Editing a nanobody against a DUF2624 domain-containing protein

The target was a DUF2624 domain-containing protein from Bacillaceae.

Target sequence: MKIFENIINHKINNITSTELLKYSKQFKIKITNEEAVKLANHLNGRKVNIFKPNERAQLIREVAKLTSPATAKELNDLFNLFAEQ

Starting nanobody, numbered sequentially along its chain: QVQLQESGGGLVQPGGSLRLSCAASGFTFVFYVMSWVRQAPGEGREWVSYISIRGSTTYYADSVKGRFTIARDNVKNTLYLLMDSLKSDDTAVYYCARAASLRPGGRSLSDYAVWGQGTQVTVSS

All structures and binding outcomes described here were computed from models of the complex, not measured.

Trial 1 applied p.Ser52Leu + p.Ile53Leu to the binder's CDR2, and the variant beat the starting design on predicted affinity. Leu53 kept the contacts of Ile53 with target Phe4, Phe82 and Gln85 and added a backbone hydrogen bond to Gln85. Leu52, like the serine before it, only grazed target Gln85. This trial could not divide the credit between the edits, and both were carried forward in the running best.

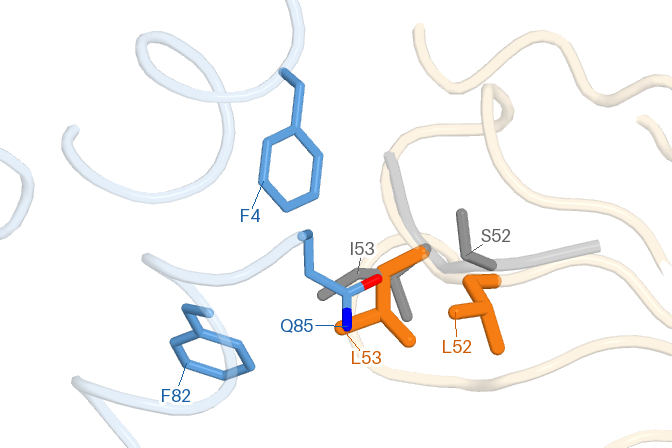
The p.Ser52Leu + p.Ile53Leu edits near target Phe4, Phe82 and Gln85, with old side chains gray, new ones orange and target residues blue. Throughout, dashed lines are the polar contacts of just the one model drawn; some don't hold up in repeat predictions, and the text doesn't count them.

Trial 2, p.Thr28Gly + p.Val30Tyr in CDR1, gave far weaker computed binding. Thr28 had rested against target Lys11 and hydrogen-bonded to Tyr23, while Val30 had nestled among target Phe4, Ile7 and Ile8. The variant could not be placed reliably, so its contacts were unknown. Either losing the threonine side chain or crowding a hydrophobic patch with tyrosine could have been responsible.

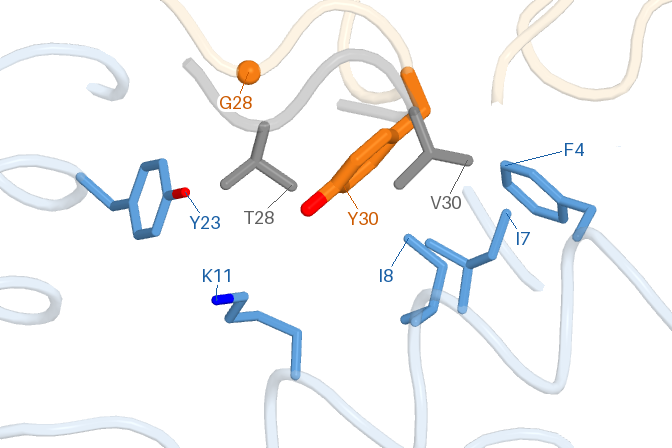
The p.Thr28Gly + p.Val30Tyr edits with target Phe4, Ile7, Ile8, Lys11 and Tyr23.

In trial 3, p.Leu102Ile in CDR3 made a binder predicted to be about equivalent to the running best. Leucine had touched target Phe27, Leu78, Leu81 and Phe82, whereas isoleucine kept only the phenylalanines. A differently branched hydrophobic side chain apparently served about as well, but the edit was not kept.

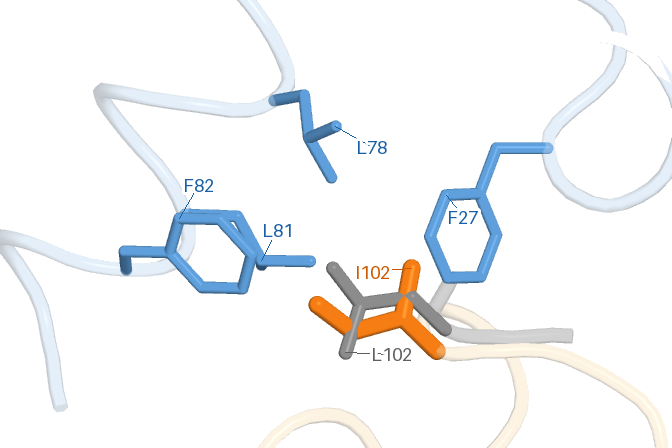
The p.Leu102Ile edit with target Phe27, Leu78, Leu81 and Phe82.

Trial 4 introduced p.Pro104Ile, also in CDR3, and the variant roughly tied with the running best on predicted affinity. Neither proline nor isoleucine held a consistent contact with the target, and nearby binder Leu102 lost its contact with target Phe82. The added hydrophobic surface seemed to find no partner in this design, and Pro104 stayed.

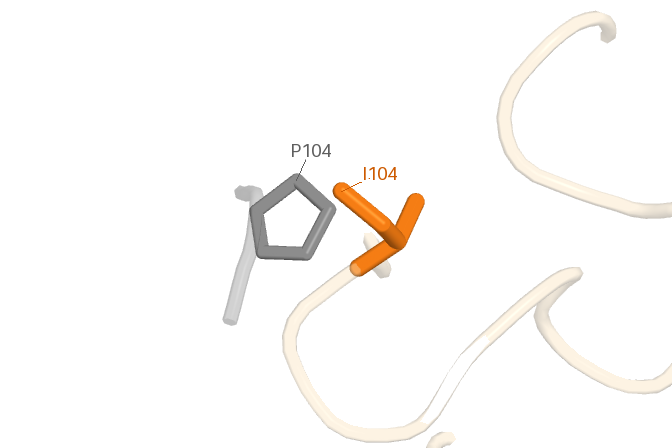
The p.Pro104Ile edit, with no target residue close enough to be drawn.

For trial 5, p.Val30Phe + p.Leu53Asn, computed binding was much weaker. In CDR1, Phe30 kept target Phe4 and Ile8 but traded Ile7 for Phe51 and Phe82. In CDR2, Asn53 retained target Phe82 while losing Phe4 and Gln85. The changes spread: binder Leu52 and Arg54 picked up target Glu84, while binder Thr28, Phe31 and Arg54 lost their packing against target Lys11, Ile8 and Gln85, respectively. Extra bulk at position 30, polarity at 53, or both may have disturbed the fit.

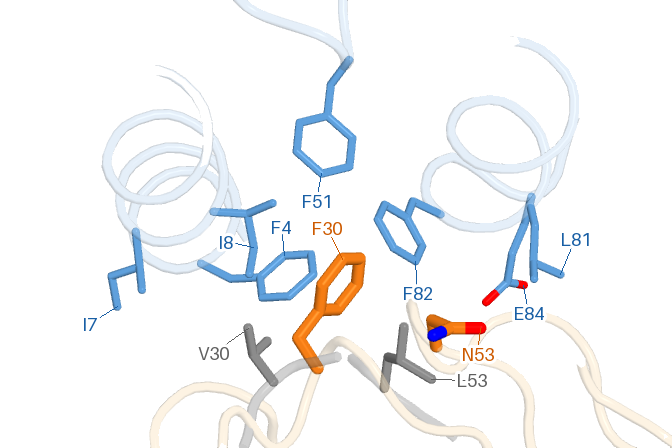
The p.Val30Phe + p.Leu53Asn edits with target Phe4, Ile7, Ile8, Phe51, Phe82 and Glu84.

In trial 6, p.Arg103His in CDR3 left the binder about as good as the running best in the predictions. Arg103 had formed a salt bridge with target Glu74, and histidine made no lasting contact in its place. The bridge therefore seemed to contribute little, as is common for charge pairs exposed to water. The edit was not adopted.

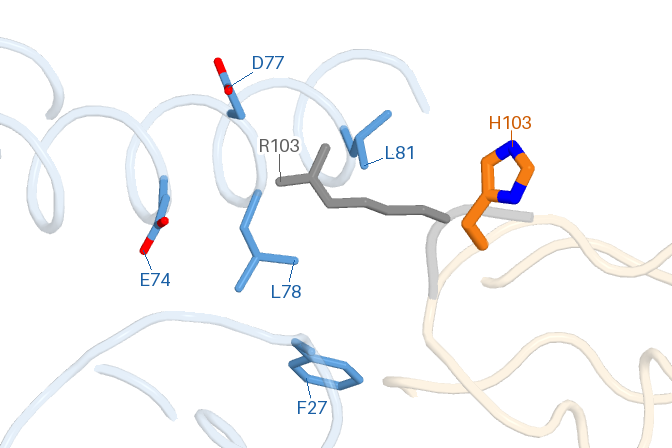
The p.Arg103His edit with target Phe27, Glu74, Asp77, Leu78 and Leu81.

Trial 7 tested p.Leu53Asp alone, and the variant lost heavily to the running best on predicted affinity. Leu53 had lain against target Phe4, Phe82 and Gln85, but the aspartate variant yielded no trustworthy arrangement of the complex. A likely reason was the cost of stripping water from a charged group to place it beside aromatic rings.

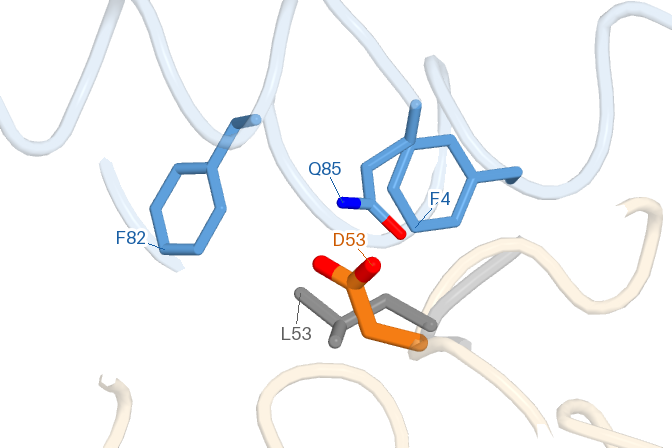
The p.Leu53Asp variant laid onto the earlier design's pose, with target Phe4, Phe82 and Gln85.

Trial 8 combined p.Phe27Val + p.Arg54Gln, and computed binding was far weaker. The binder's own Phe27, in CDR1, had only brushed target Tyr23, and valine made no stable contact. In CDR2, Gln54 stayed against target Met1, Phe4 and Gln85 but lacked the arginine's salt bridge to Glu5 and its hydrogen bond to the Met1 backbone. Binder Tyr32 gained a contact with target Phe27. The lost polar interactions may have mattered, but the binder's phenylalanine may also have supported its loop, so neither edit could be blamed alone.

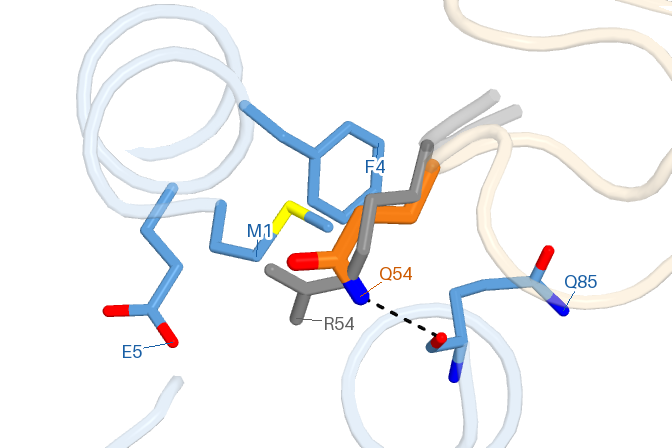
The p.Arg54Gln edit with target Met1, Phe4, Glu5 and Gln85.

In trial 9, p.Ser56Ala + p.Arg98Gln produced a binder predicted to be roughly on a par with the running best. Ser56 in CDR2 had scarcely reached target Gln85, and Arg98 in CDR3 had scarcely reached target Gln26. Neither replacement engaged the target consistently, which suggested that these marginal contacts were dispensable. Both edits were set aside.

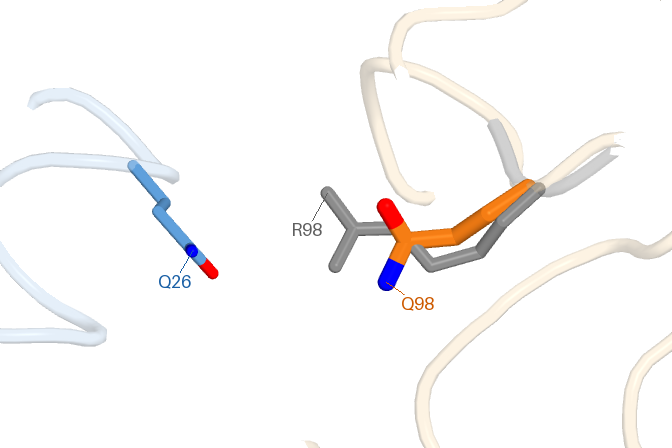
The p.Arg98Gln edit with target Gln26.

Trial 10 made p.Phe31Asn in CDR1, and the variant fell far behind the running best on predicted affinity. The phenylalanine ring had sat among target Ile8, Lys11, Tyr23 and Phe82, joining residues far apart in the target's sequence. With asparagine, the binder's placement became uncertain. A small polar amide probably could not replace that broad nonpolar surface.

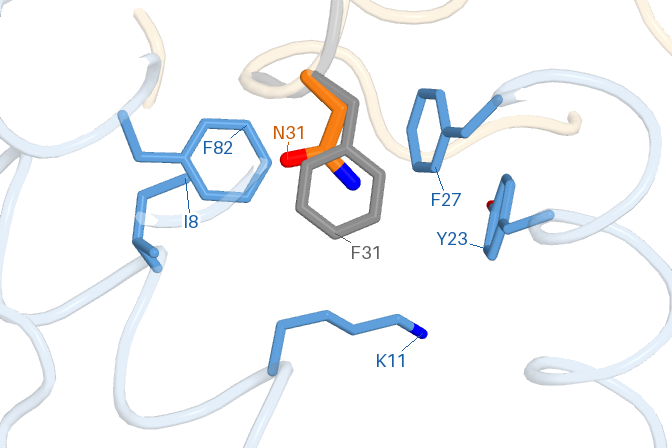
The p.Phe31Asn variant laid onto the earlier design's pose, with target Ile8, Lys11, Tyr23, Phe27 and Phe82.

For trial 11, p.Thr28Leu in CDR1, computed binding was weaker. Leucine still leaned on target Lys11 and also lay against Tyr23, but the hydrogen bonds to Tyr23 from the threonine's side chain and backbone were gone. Nonpolar contact apparently did not repay the loss of well-placed polar bonds. The design from trial 1 remained the running best.

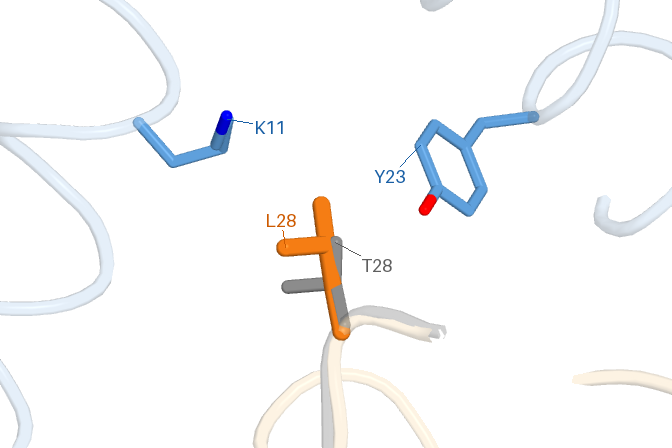
The p.Thr28Leu edit with target Lys11 and Tyr23.

In trial 12, p.Arg103Ala made the nanobody a better predicted binder than the running best. Alanine gave up the salt bridge to target Glu74 and settled against Leu81. Binder Leu52 now pressed on target Gln85, and binder Leu102 exchanged target Phe82 for Tyr23. Histidine had also removed the bridge without any gain, so the benefit plausibly came from a small nonpolar side chain letting CDR3 fit against the helix. The edit was carried forward.

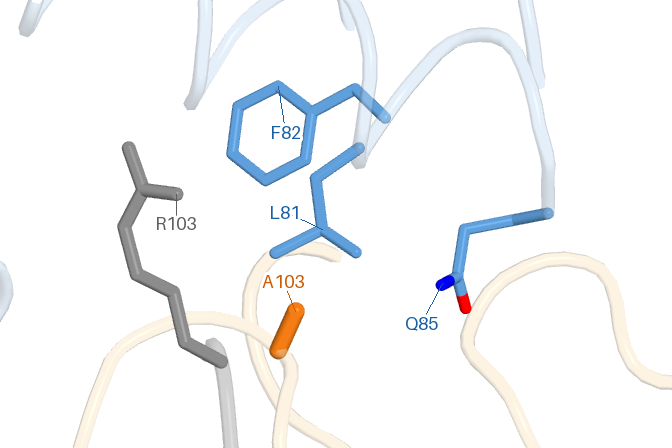
The p.Arg103Ala edit, with the old binder laid onto the new pose beside target Leu81, Phe82 and Gln85.

Trial 13, p.Leu52Ser, restored the original CDR2 residue, and the variant lost by a wide margin on predicted affinity. Leucine's contact with target Gln85 faded to a light touch. Binder Tyr32 and Leu102 lost packing against target Gln26 and Tyr23, respectively, while binder Phe31 gained target Phe27 and binder Leu102 regained target Phe82. The reversal isolated Leu52 as important in this design, although its modest direct contact did not explain so large an effect. Leucine stayed.

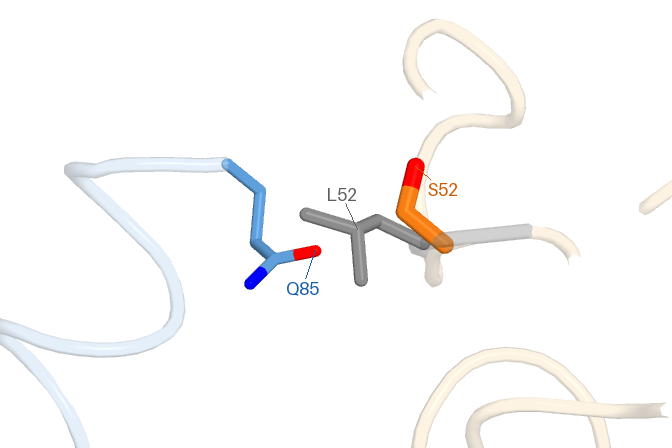
The p.Leu52Ser edit with target Gln85.

Trial 14 repeated p.Pro104Ile, now beside Ala103, and computed binding was tighter. Proline had only skimmed target Leu81, whereas isoleucine lay against both Phe27 and Leu81. Binder Ala103 reached target Phe82, and binder Arg54 and Ser101 gained hydrogen bonds to the backbones of target Gln85 and Gln26, respectively, though binder Leu52 eased off Gln85. The same edit had been about neutral beside Arg103, so alanine seemed to have positioned the loop where isoleucine could be useful. This variant became the running best.

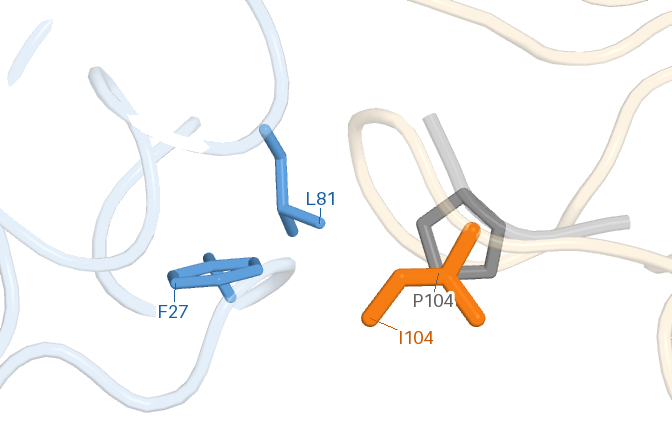
The p.Pro104Ile edit with target Phe27 and Leu81.

In trial 15, p.Thr28Tyr + p.Phe31Ile in CDR1 made a far poorer predicted binder. Thr28 had touched target Lys11 and hydrogen-bonded to Tyr23, and Phe31 had contacted target Ile8, Lys11, Tyr23 and Phe82. No dependable model of the new complex emerged. The result agreed with the earlier sensitivity of both positions but could not separate their effects, and the edits were dropped.

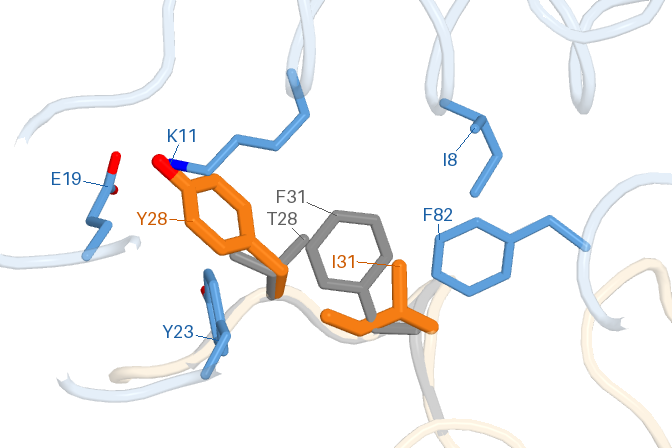
The p.Thr28Tyr + p.Phe31Ile variant laid onto the earlier design's pose, with target Ile8, Lys11, Glu19, Tyr23 and Phe82.

Trial 16 placed p.Leu53Pro in CDR2, and the variant roughly tied with the running best on predicted affinity. Proline preserved the packing against target Phe4, Phe82 and Gln85 but lost the backbone hydrogen bond to Gln85. Taken with the aspartate result, this suggested that nonpolar contact mattered more here than that bond. Leu53 was retained.

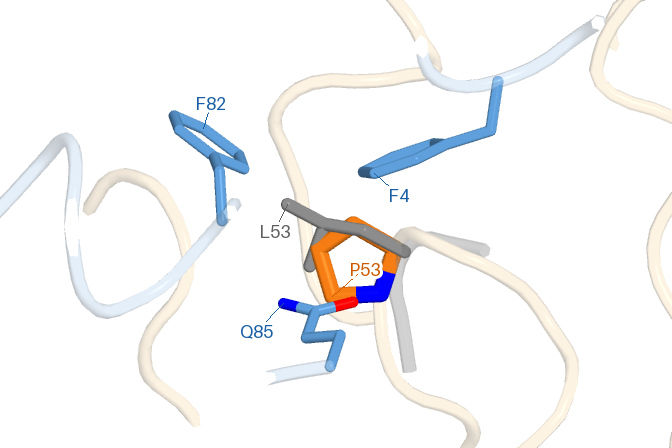
The p.Leu53Pro edit with target Phe4, Phe82 and Gln85.

The overall best was the design from trial 14, carrying p.Ser52Leu + p.Ile53Leu + p.Arg103Ala + p.Pro104Ile. It was predicted to bind far better than the starting nanobody, and its interface was modelled with confidence.

Final sequence: QVQLQESGGGLVQPGGSLRLSCAASGFTFVFYVMSWVRQAPGEGREWVSYILLRGSTTYYADSVKGRFTIARDNVKNTLYLLMDSLKSDDTAVYYCARAASLAIGGRSLSDYAVWGQGTQVTVSS

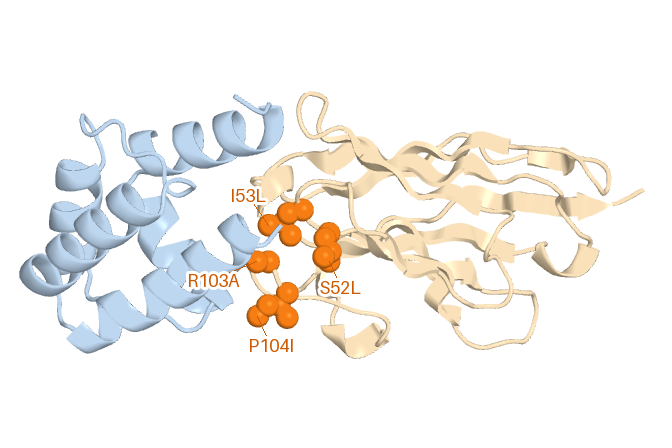
The whole final complex, with the target pale blue, the binder pale orange and the side chains that differ from the start as orange spheres.

Overall, the predictions favored a binder that covered the target's hydrophobic helical surface with nonpolar side chains while keeping selected polar contacts. In CDR1, that meant a hydrogen-bonding Thr28 facing target Tyr23, a compact Val30 against target Phe4, Ile7 and Ile8, and an aromatic Phe31 among target Ile8, Lys11, Tyr23 and Phe82. In CDR2, they favored leucine over serine at 52 and a nonpolar residue such as leucine or proline at 53, with Arg54 paired to target Glu5. The cases for Val30 and Arg54 were less certain, since each was changed only alongside another residue. In CDR3, they favored leucine or isoleucine at 102, a small alanine at 103 and, with that alanine present, isoleucine at 104, together covering the patch around target Phe27 and Leu81.

The predictions argued against small polar or charged side chains at binder positions 31 and 53, against trading the hydrogen bonds of Thr28 for bulk and, more tentatively, against large rings at position 30. They gave no reason to preserve the salt bridge to target Glu74, favoring a close nonpolar fit of CDR3 instead.